# Antibody edits against a YlxR family protein

The target was a YlxR family protein from Micrococcaceae, or possibly one domain of it. Its site was rich in arginine and spanned helices, strands and loops. The binder was an antibody Fv with heavy (HC) and light (LC) variable domains.

Target sequence: MSHTDKAPHQPQRMCIGCRHSDDQVALIRLHVRAVSGTDTPSVHVDTGARAGGRGAWLHPNQDCFQRALKSRGFARAFRGQVDTTALAAEFTIACSATENVRDQHESGSKI

Starting Fv: VH: QVQLVQSGAEVKKPGSSVKVSCKASGYTINYDDIHWVRQAPGQGLEWMGWIYAGDGDTQYNEKFKGRVTITADKSTSTAYMELSSLRSEDTAVYYCARQDIDGVYWGQGTTVTVSS VL: DIQMTQSPSSLSASVGDRVTITCKASQNIYGGLAWYQQKPGKAPKSLISSASNLQSGVPSRFSGSGSGTDFTLTISSLQPEDFATYFCQQDSDSTWTFGQGTKVEIK

Predicted complex (target, then binder):
Amino acid sequence: MSHTDKAPHQPQRMCIGCRHSDDQVALIRLHVRAVSGTDTPSVHVDTGARAGGRGAWLHPNQDCFQRALKSRGFARAFRGQVDTTALAAEFTIACSATENVRDQHESGSKI
Amino acid sequence: QVQLVQSGAEVKKPGSSVKVSCKASGYTINYDDIHWVRQAPGQGLEWMGWIYAGDGDTQYNEKFKGRVTITADKSTSTAYMELSSLRSEDTAVYYCARQDIDGVYWGQGTTVTVSS
Amino acid sequence: DIQMTQSPSSLSASVGDRVTITCKASQNIYGGLAWYQQKPGKAPKSLISSASNLQSGVPSRFSGSGSGTDFTLTISSLQPEDFATYFCQQDSDSTWTFGQGTKVEIK
């Protein structure tokens, strides 16, 4: 990794819950999908390698998710009303998957 | 404890600009939105826009598009609202407000009078 | 654009009365609704966020209810310090929209 201001850095994204920046790889990406019969899109965890489209990022924990709900973080990130009803279950699953990967890396190092 | 302290009252001529400051003490503005709201005499509250000081992102009420500029200085925890091409109907009290998870905290207001 | 309509525009009440103010949104704002109190010459004061969450230091005689498009602020027993103008505000879409206000006056 280069040591100058011209060197590439890990992509940084703001967590919409706590509003602190972190490496993109440490965050869960969210995106919106259109929903038939309503103008209000639904927010989902982006589990694919999607390029393009407006995204939002959260630290993989419930505290940041709840902060985003209470602070209008989703509406701000997507510049409009969004439906987060489906997201709660998806995010819980994504947090568990992220936690397992981190535990394996840290445990493997010590063992 | 959050306190938002705004700059003093201003008297302006039509066609000029005004810049109102809003200094936060007891917290950094880097992590929350700072909103600007005005209230003409005897009237209701009118939202003008917000800034997130952390990255400088803004959104404006379309009514003021092209005339309002909201900025922030992270090092001094101060937000600014500048309204240009002033008209007599811009006479109002201008408030800053911070929204966080616990609620909304308002500055004391800045009276701007636009008269010939 | 989301529009917020308060009812009534004004009311007269006596100390001890139960006061109800309603706020209607032009579209679903889910629970993105706050209530403010404002006295003449003063900045607004936050009372309720997220439709029903009482802000710290606000007396328990204030309560909020509703979701979707229809919201209510209730003062269970009006006190002398409650004579003021009350505003609703939506924040469901990254913008703020205020109702026109309800003035609560001494009968």
């Amino acid at each position: 990794m280069s040591h100058t201001d011209k060197a590439p850095h890990q992509p940084q994204r703001m967590c919409i819950g706590c509003r602190h920046s972190d490496d993109q790889v440490a965050l869960i990406r969210l995106h919106v999908r259109a929903v038939s019969g309503t103008d209000t899109p639904s927010v989902h965890v982006d589990t694919g390698a999607r390029a393009g489209g407006r995204g939002a990022w959260l630290h993989p924990n419930q505290d940041c998710f709840q902060r985003a709900l209470k602070s209008r973080g989703f509406a701000r990130a997507f510049r409009g009303q969004v439906d987060t009803t489906a997201l709660a279950a998806e995010f819980t699953i994504a947090c568990s998957a992220t936690e397992n990967v981190r535990d394996q890396h840290e445990s493997g190092s010590k063992i | 404890q959050v306190q938002l302290v705004q700059s003093g009252a201003e008297v302006k001529k039509p066609g000029s600009s005004v810049k109102v400051s809003c200094k936060a003490s007891g917290y950094t503005i880097n992590y929350d939105d700072i909103h600007w709201v005005r209230q003409a005499p005897g009237q209701g509250l009118e939202w003008m826009g917000w800034i997130y000081a952390g990255d400088g992102d803004t959104q404006y009420n379309e009514k003021f598009k092209g005339r309002v500029t909201i900025t922030a200085d992270k090092s001094t925890s101060t937000a600014y609202m500048e309204l240009s091409s002033l008209r007599s109907e811009d006479t109002a009290v201008y408030y800053c407000a911070r929204q966080d998870i616990d609620g909304v905290y308002w500055g004391q207001g800045t009276t701007v009078t636009v008269s010939s | 654009d989301i529009q917020m309509t308060q009812s009534p525009s004004s009311l007269s009440a006596s100390v001890g009365d139960r006061v109800t103010i309603t706020c209607k949104a032009s579209q679903n704002i889910y629970g993105g609704l706050a209530w403010y109190q404002q006295k003449p010459g003063k900045a607004p004061k936050s009372l309720i966020s997220s439709a029903s969450n009482l802000q710290s230091g606000v007396p328990s005689r204030f309560s909020g209810s509703g979701s979707g498009t229809d919201f209510t602020l209730t003062i269970s027993s009006l006190q002398p310090e409650d004579f003021a103008t009350y505003f609703c505000q939506q924040d469901s879409d990254s913008t703020w929209t205020f109702g026109q206000g309800t003035k609560v006056e001494i009968k």

All structures and binding effects described here were computed, and none was measured. Numbering runs sequentially along each chain rather than following an antibody scheme, and residues without HC or LC belong to the target.

In the starting model, HC CDR1 and CDR2 met M14, R19 and H20 on the strands, R76 in a helix and R79 in a loop. HC CDR3 touched helical R67 and K70, while the light chain met loop residues R72, G80 and Q81. Each candidate was built on and compared with the reference, the best design up to that point.

## HC T58Y

The predicted effect of HC T58Y was negative. In CDR2, the threonine had hydrogen-bonded to R79 through its backbone. Tyrosine could in principle do the same, but the candidate had no reliable pose, so the cause remained unclear.

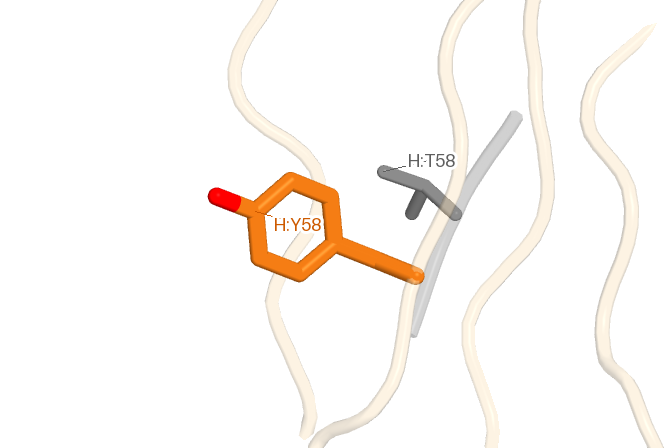
HC T58Y, with no target residue near enough to draw; close-ups show the old side chain in gray, the new in orange and target residues in blue. Throughout, dashed lines are the polar contacts of just the one model drawn; the text goes by what most predictions agree on, which may be fewer bonds.

## LC T95N

Predicted affinity fell with LC T95N. This CDR3 threonine had made no lasting contact with the target, and the candidate could not be placed with confidence. The contacts offered no explanation, though an effect on loop shape was possible.

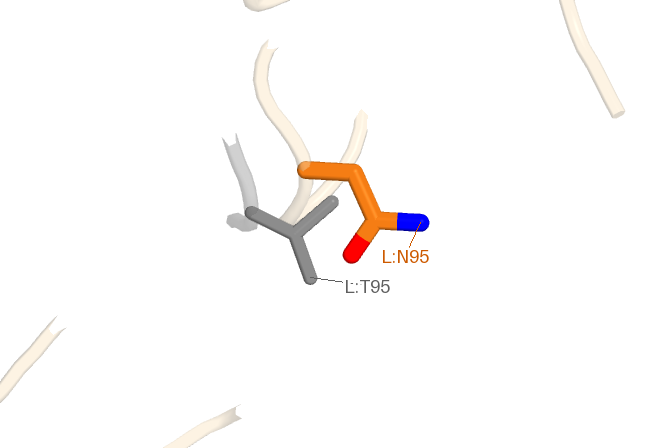
LC T95N, with no target residue close enough to appear.

## LC S92Y

LC S92Y gave a much poorer predicted binder. The CDR3 serine had rested against Q81 and hydrogen-bonded to it, whereas the tyrosine candidate found no dependable pose. A large ring probably could not fit where the small hydroxyl side chain had served.

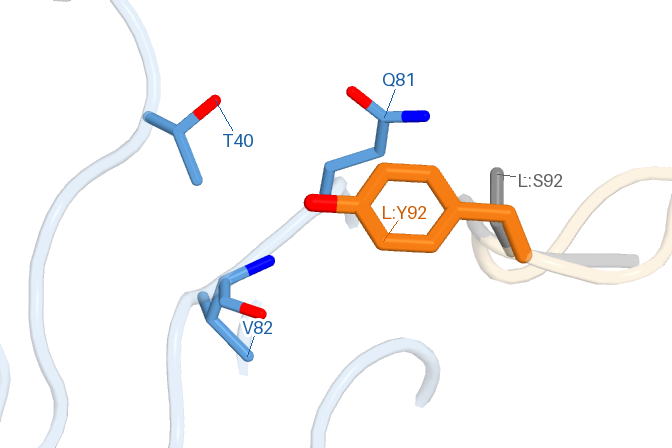
LC S92Y laid onto the reference pose, with T40, Q81 and V82.

## HC D33E

HC D33E lowered predicted affinity. The CDR1 aspartate had formed salt bridges with R19 and R76; with glutamate, the binding arrangement became uncertain. Since the charge was unchanged, the extra length was the likelier problem.

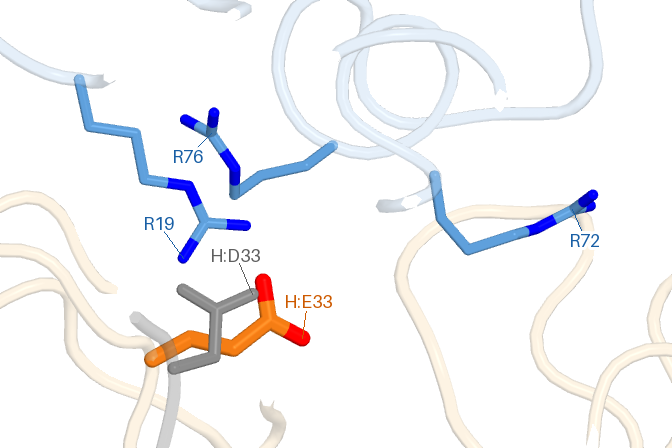
HC D33E with R19, R72 and R76.

## HC Y52L

Predicted affinity rose with HC Y52L, and this candidate became the reference. The CDR2 tyrosine had lain against M14, R19 and R76 and hydrogen-bonded to the R19 backbone. Leucine kept only the packing with M14 and R19, but new contacts appeared elsewhere: HC W50 with R79, HC D55 with M14, and LC Y30 with Q81. The smaller hydrophobic side chain may have let the surrounding loops settle closer.

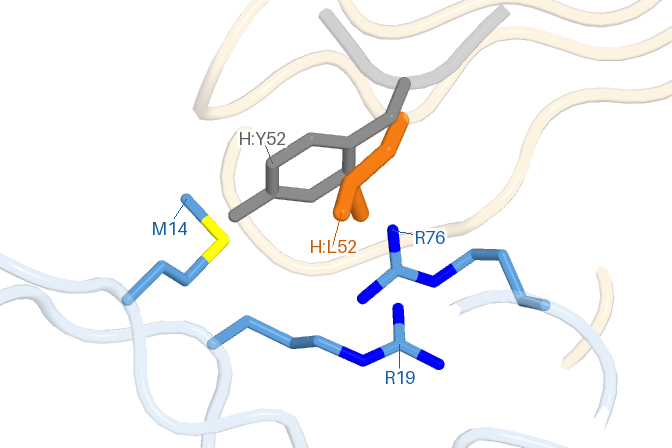
HC Y52L with M14, R19 and R76.

## HC Y31K

HC Y31K left predicted affinity about the same and was not kept. Like tyrosine, lysine at this CDR1 position leaned on R19 and H20 and made a backbone hydrogen bond to R19, although LC Y30 lost touch with Q81. Its long aliphatic stem apparently stood in for the ring.

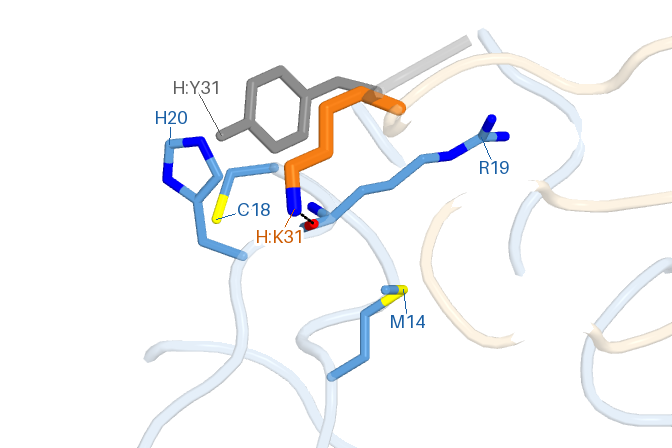
HC Y31K with M14, C18, R19 and H20.

## LC D93Y

The predicted effect of LC D93Y was strongly negative. The CDR3 aspartate had sat against G80, and no trustworthy pose emerged with tyrosine. Glycine allows a close approach to the backbone, which may have left too little room for an aromatic ring.

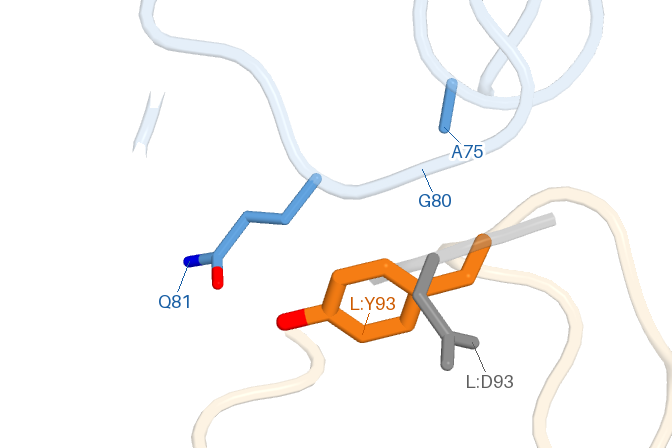
LC D93Y with A75, G80 and Q81.

## HC D102E

HC D102E made the Fv a poorer predicted binder. Neither acid at this CDR3 position touched the target consistently, yet the pose shifted and LC Y30 no longer met Q81. The longer side chain may have acted indirectly, by altering how the loops were presented.

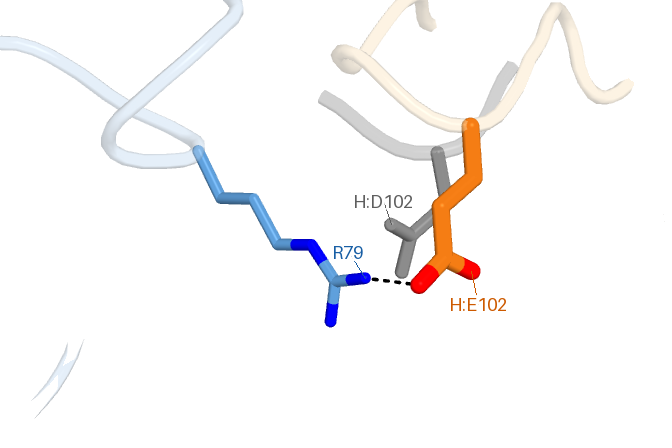
HC D102E with R79, the reference binder laid onto the new pose.

## HC D33F

Predicted affinity fell sharply with HC D33F. In the current reference, the aspartate paired with R19. Phenylalanine removed the charge and added bulk, and the complex could not be modelled confidently. Together with the glutamate result, this suggested limited space at the position.

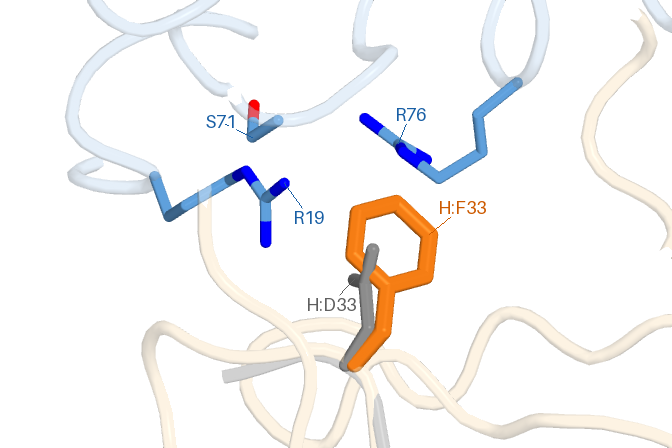
HC D33F laid onto the reference pose, with R19, S71 and R76.

## HC D57W

HC D57W had a large negative predicted effect. The CDR2 aspartate had formed a salt bridge with R79, and the tryptophan candidate lacked a credible pose. Lost charge pairing, added bulk or both could have been responsible.

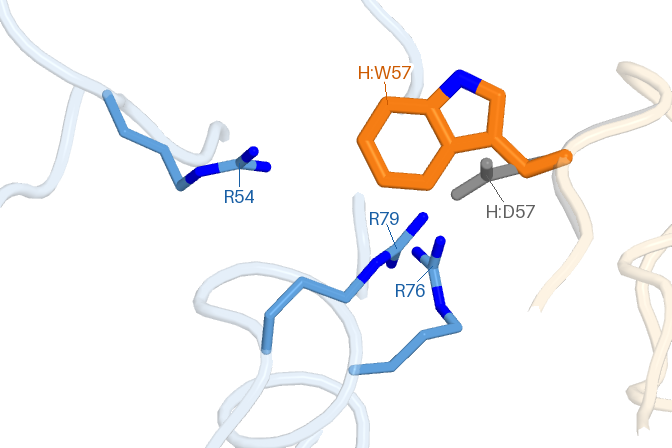
HC D57W laid onto the reference pose, with R54, R76 and R79.

## LC D93N

LC D93N produced a better predicted binder and joined HC Y52L in the reference. Asparagine lay against G80 just as aspartate had, so the contacts did not explain the gain. The acid had no salt-bridge partner, and a neutral amide of similar size may have been easier to shield from water without the bulk of tyrosine.

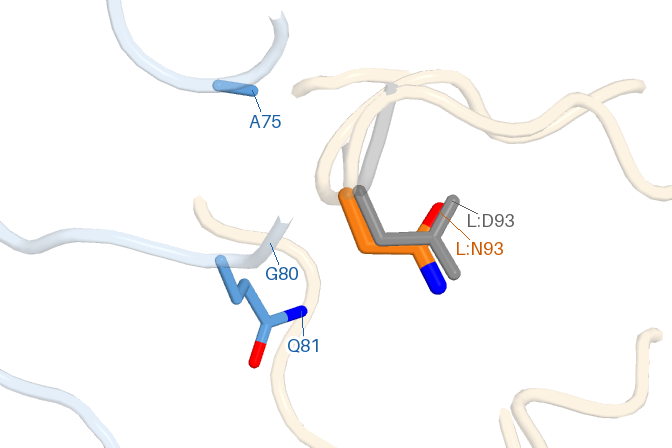
LC D93N with A75, G80 and Q81.

## HC D33A

The predicted effect of HC D33A was positive, and the edit was carried forward. The salt bridge to R19 disappeared, as did the backbone hydrogen bond from HC Y31 to R19, while alanine nestled against R76. With glutamate and phenylalanine both unfavorable, small size seemed to matter more here than charge. A salt bridge in a cramped spot may not repay the cost of stripping water from its charges.

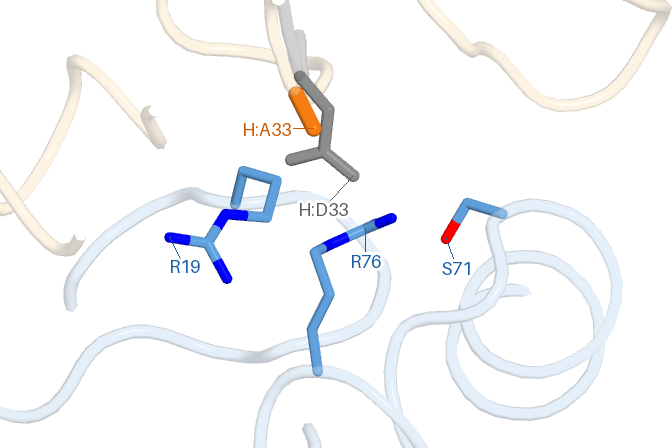
HC D33A with R19, S71 and R76.

## HC Y31K alongside HC A33

On the updated reference, HC Y31K again had a roughly neutral predicted effect and was set aside. Tyrosine now rested on H20 and hydrogen-bonded to it, whereas lysine only grazed C18, R19 and H20. Those tyrosine contacts therefore seemed to contribute little.

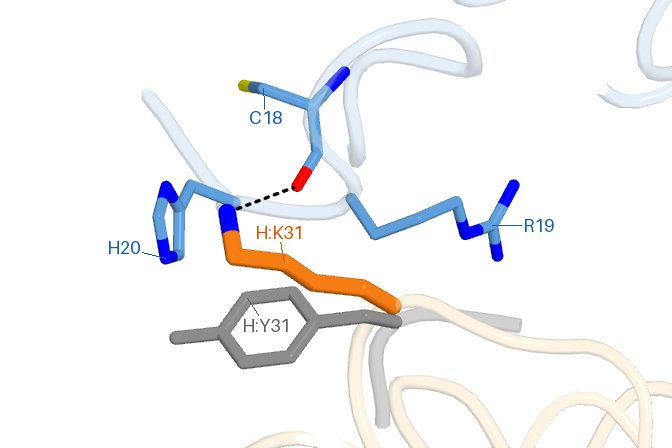
HC Y31K with C18, R19 and H20.

## HC G54S

Predicted affinity held steady with HC G54S, so glycine stayed. It had only brushed M14 from CDR2; serine pressed against M14 and hydrogen-bonded to R19. However, HC L52 lost its contact with R19, which may have offset those additions.

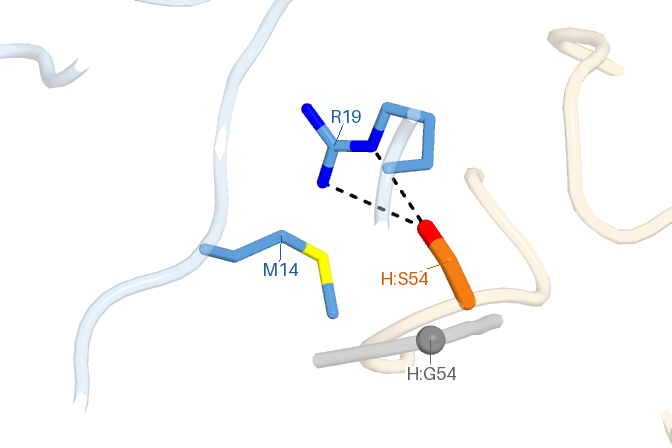
HC G54S with M14 and R19.

## LC S94A

LC S94A was about as good a predicted binder as the reference and was not adopted. The CDR3 serine had touched R76 and R79, while alanine touched A75 and R76. Either small side chain appeared to fit, with no evident need for the hydroxyl.

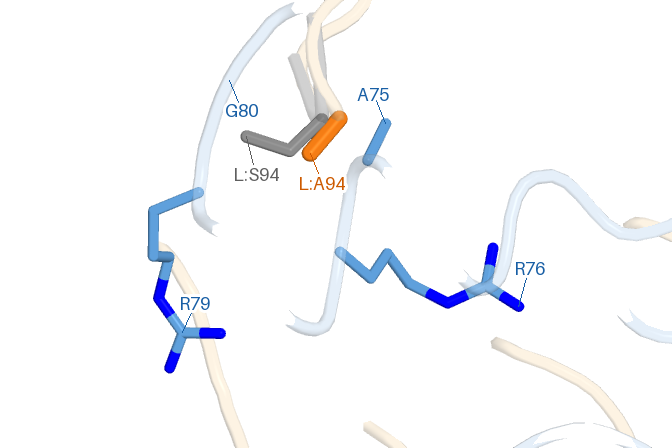
LC S94A with A75, R76, R79 and G80.

## LC D91E

LC D91E caused a steep fall in predicted affinity. Glutamate at this CDR3 position retained the aspartate's packing and salt bridge with R72 and added a backbone hydrogen bond to it. Elsewhere, HC L52 gained contact with R76, but HC A33 lost R76 and HC I101 lost S71. The longer acid may have reached R72 at the expense of the heavy chain's fit, although these changes did not clearly account for so large a drop.

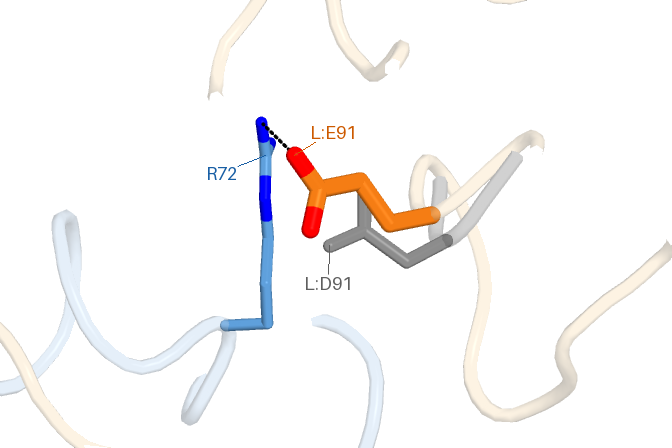
LC D91E with R72.

## HC I101V

HC I101V made little difference to predicted affinity, and isoleucine was retained. Both CDR3 side chains lay along the helical residues R67, K70 and S71. The smaller branched hydrophobe apparently covered this surface adequately.

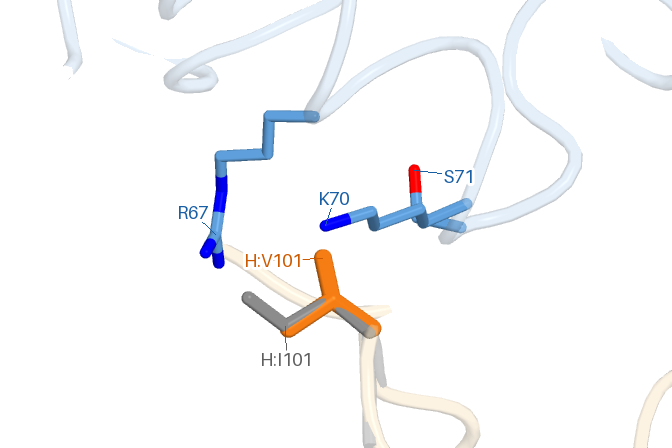
HC I101V with R67, K70 and S71.

## The resulting design

The best design overall carried HC D33A/Y52L and LC D93N. It was a far better predicted binder than the starting Fv, and its interface was modelled with confidence.

Final Fv: VH: QVQLVQSGAEVKKPGSSVKVSCKASGYTINYDAIHWVRQAPGQGLEWMGWILAGDGDTQYNEKFKGRVTITADKSTSTAYMELSSLRSEDTAVYYCARQDIDGVYWGQGTTVTVSS VL: DIQMTQSPSSLSASVGDRVTITCKASQNIYGGLAWYQQKPGKAPKSLISSASNLQSGVPSRFSGSGSGTDFTLTISSLQPEDFATYFCQQDSNSTWTFGQGTKVEIK

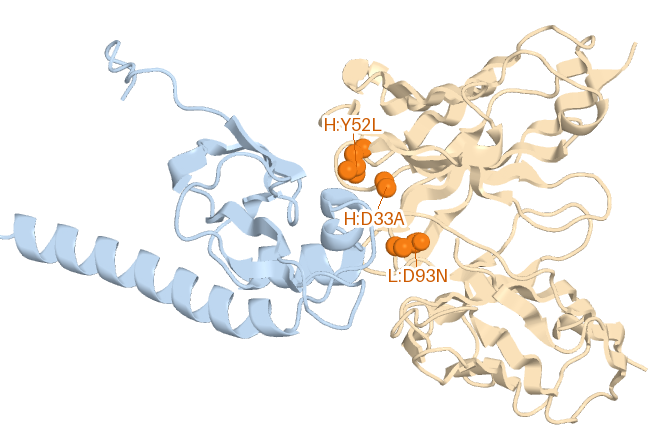
The whole final complex, with the target in pale blue, the binder in pale orange and side chains that differ from the start as orange spheres.

## What the predictions favored at this site

Despite the abundance of arginine, the predictions favored acids only in particular places. LC D91 paired with R72 and did not tolerate lengthening, while HC D57 paired with R79 and fared badly as tryptophan. HC D55 bridged to R19 in the final model, but was never edited.

Around R19 and R76, compact nonpolar side chains were preferred: alanine at HC 33 and leucine at HC 52. Nearby, HC W50 covered R76 and R79, HC Q99 hydrogen-bonded to R76, and the HC T58 backbone held R79. The R67, K70 and S71 surface accepted either isoleucine or valine at HC 101.

The G80 and Q81 loop favored small, neutral, polar partners, namely serine at LC 92 and asparagine at LC 93. LC N28 and LC Y30 also met Q81. There was some latitude at HC 31, HC 54 and LC 94, where the substitutions tried changed little.

The predictions argued against aromatic replacements at HC 33, 57 and 58 or LC 92 and 93, and against extending aspartate to glutamate at HC 33, HC 102 or LC 91. Even LC T95 and HC D102, which lacked steady target contacts, were sensitive to change. Overall, close fit appeared to count for more than added bulk, charge or hydrogen bonds.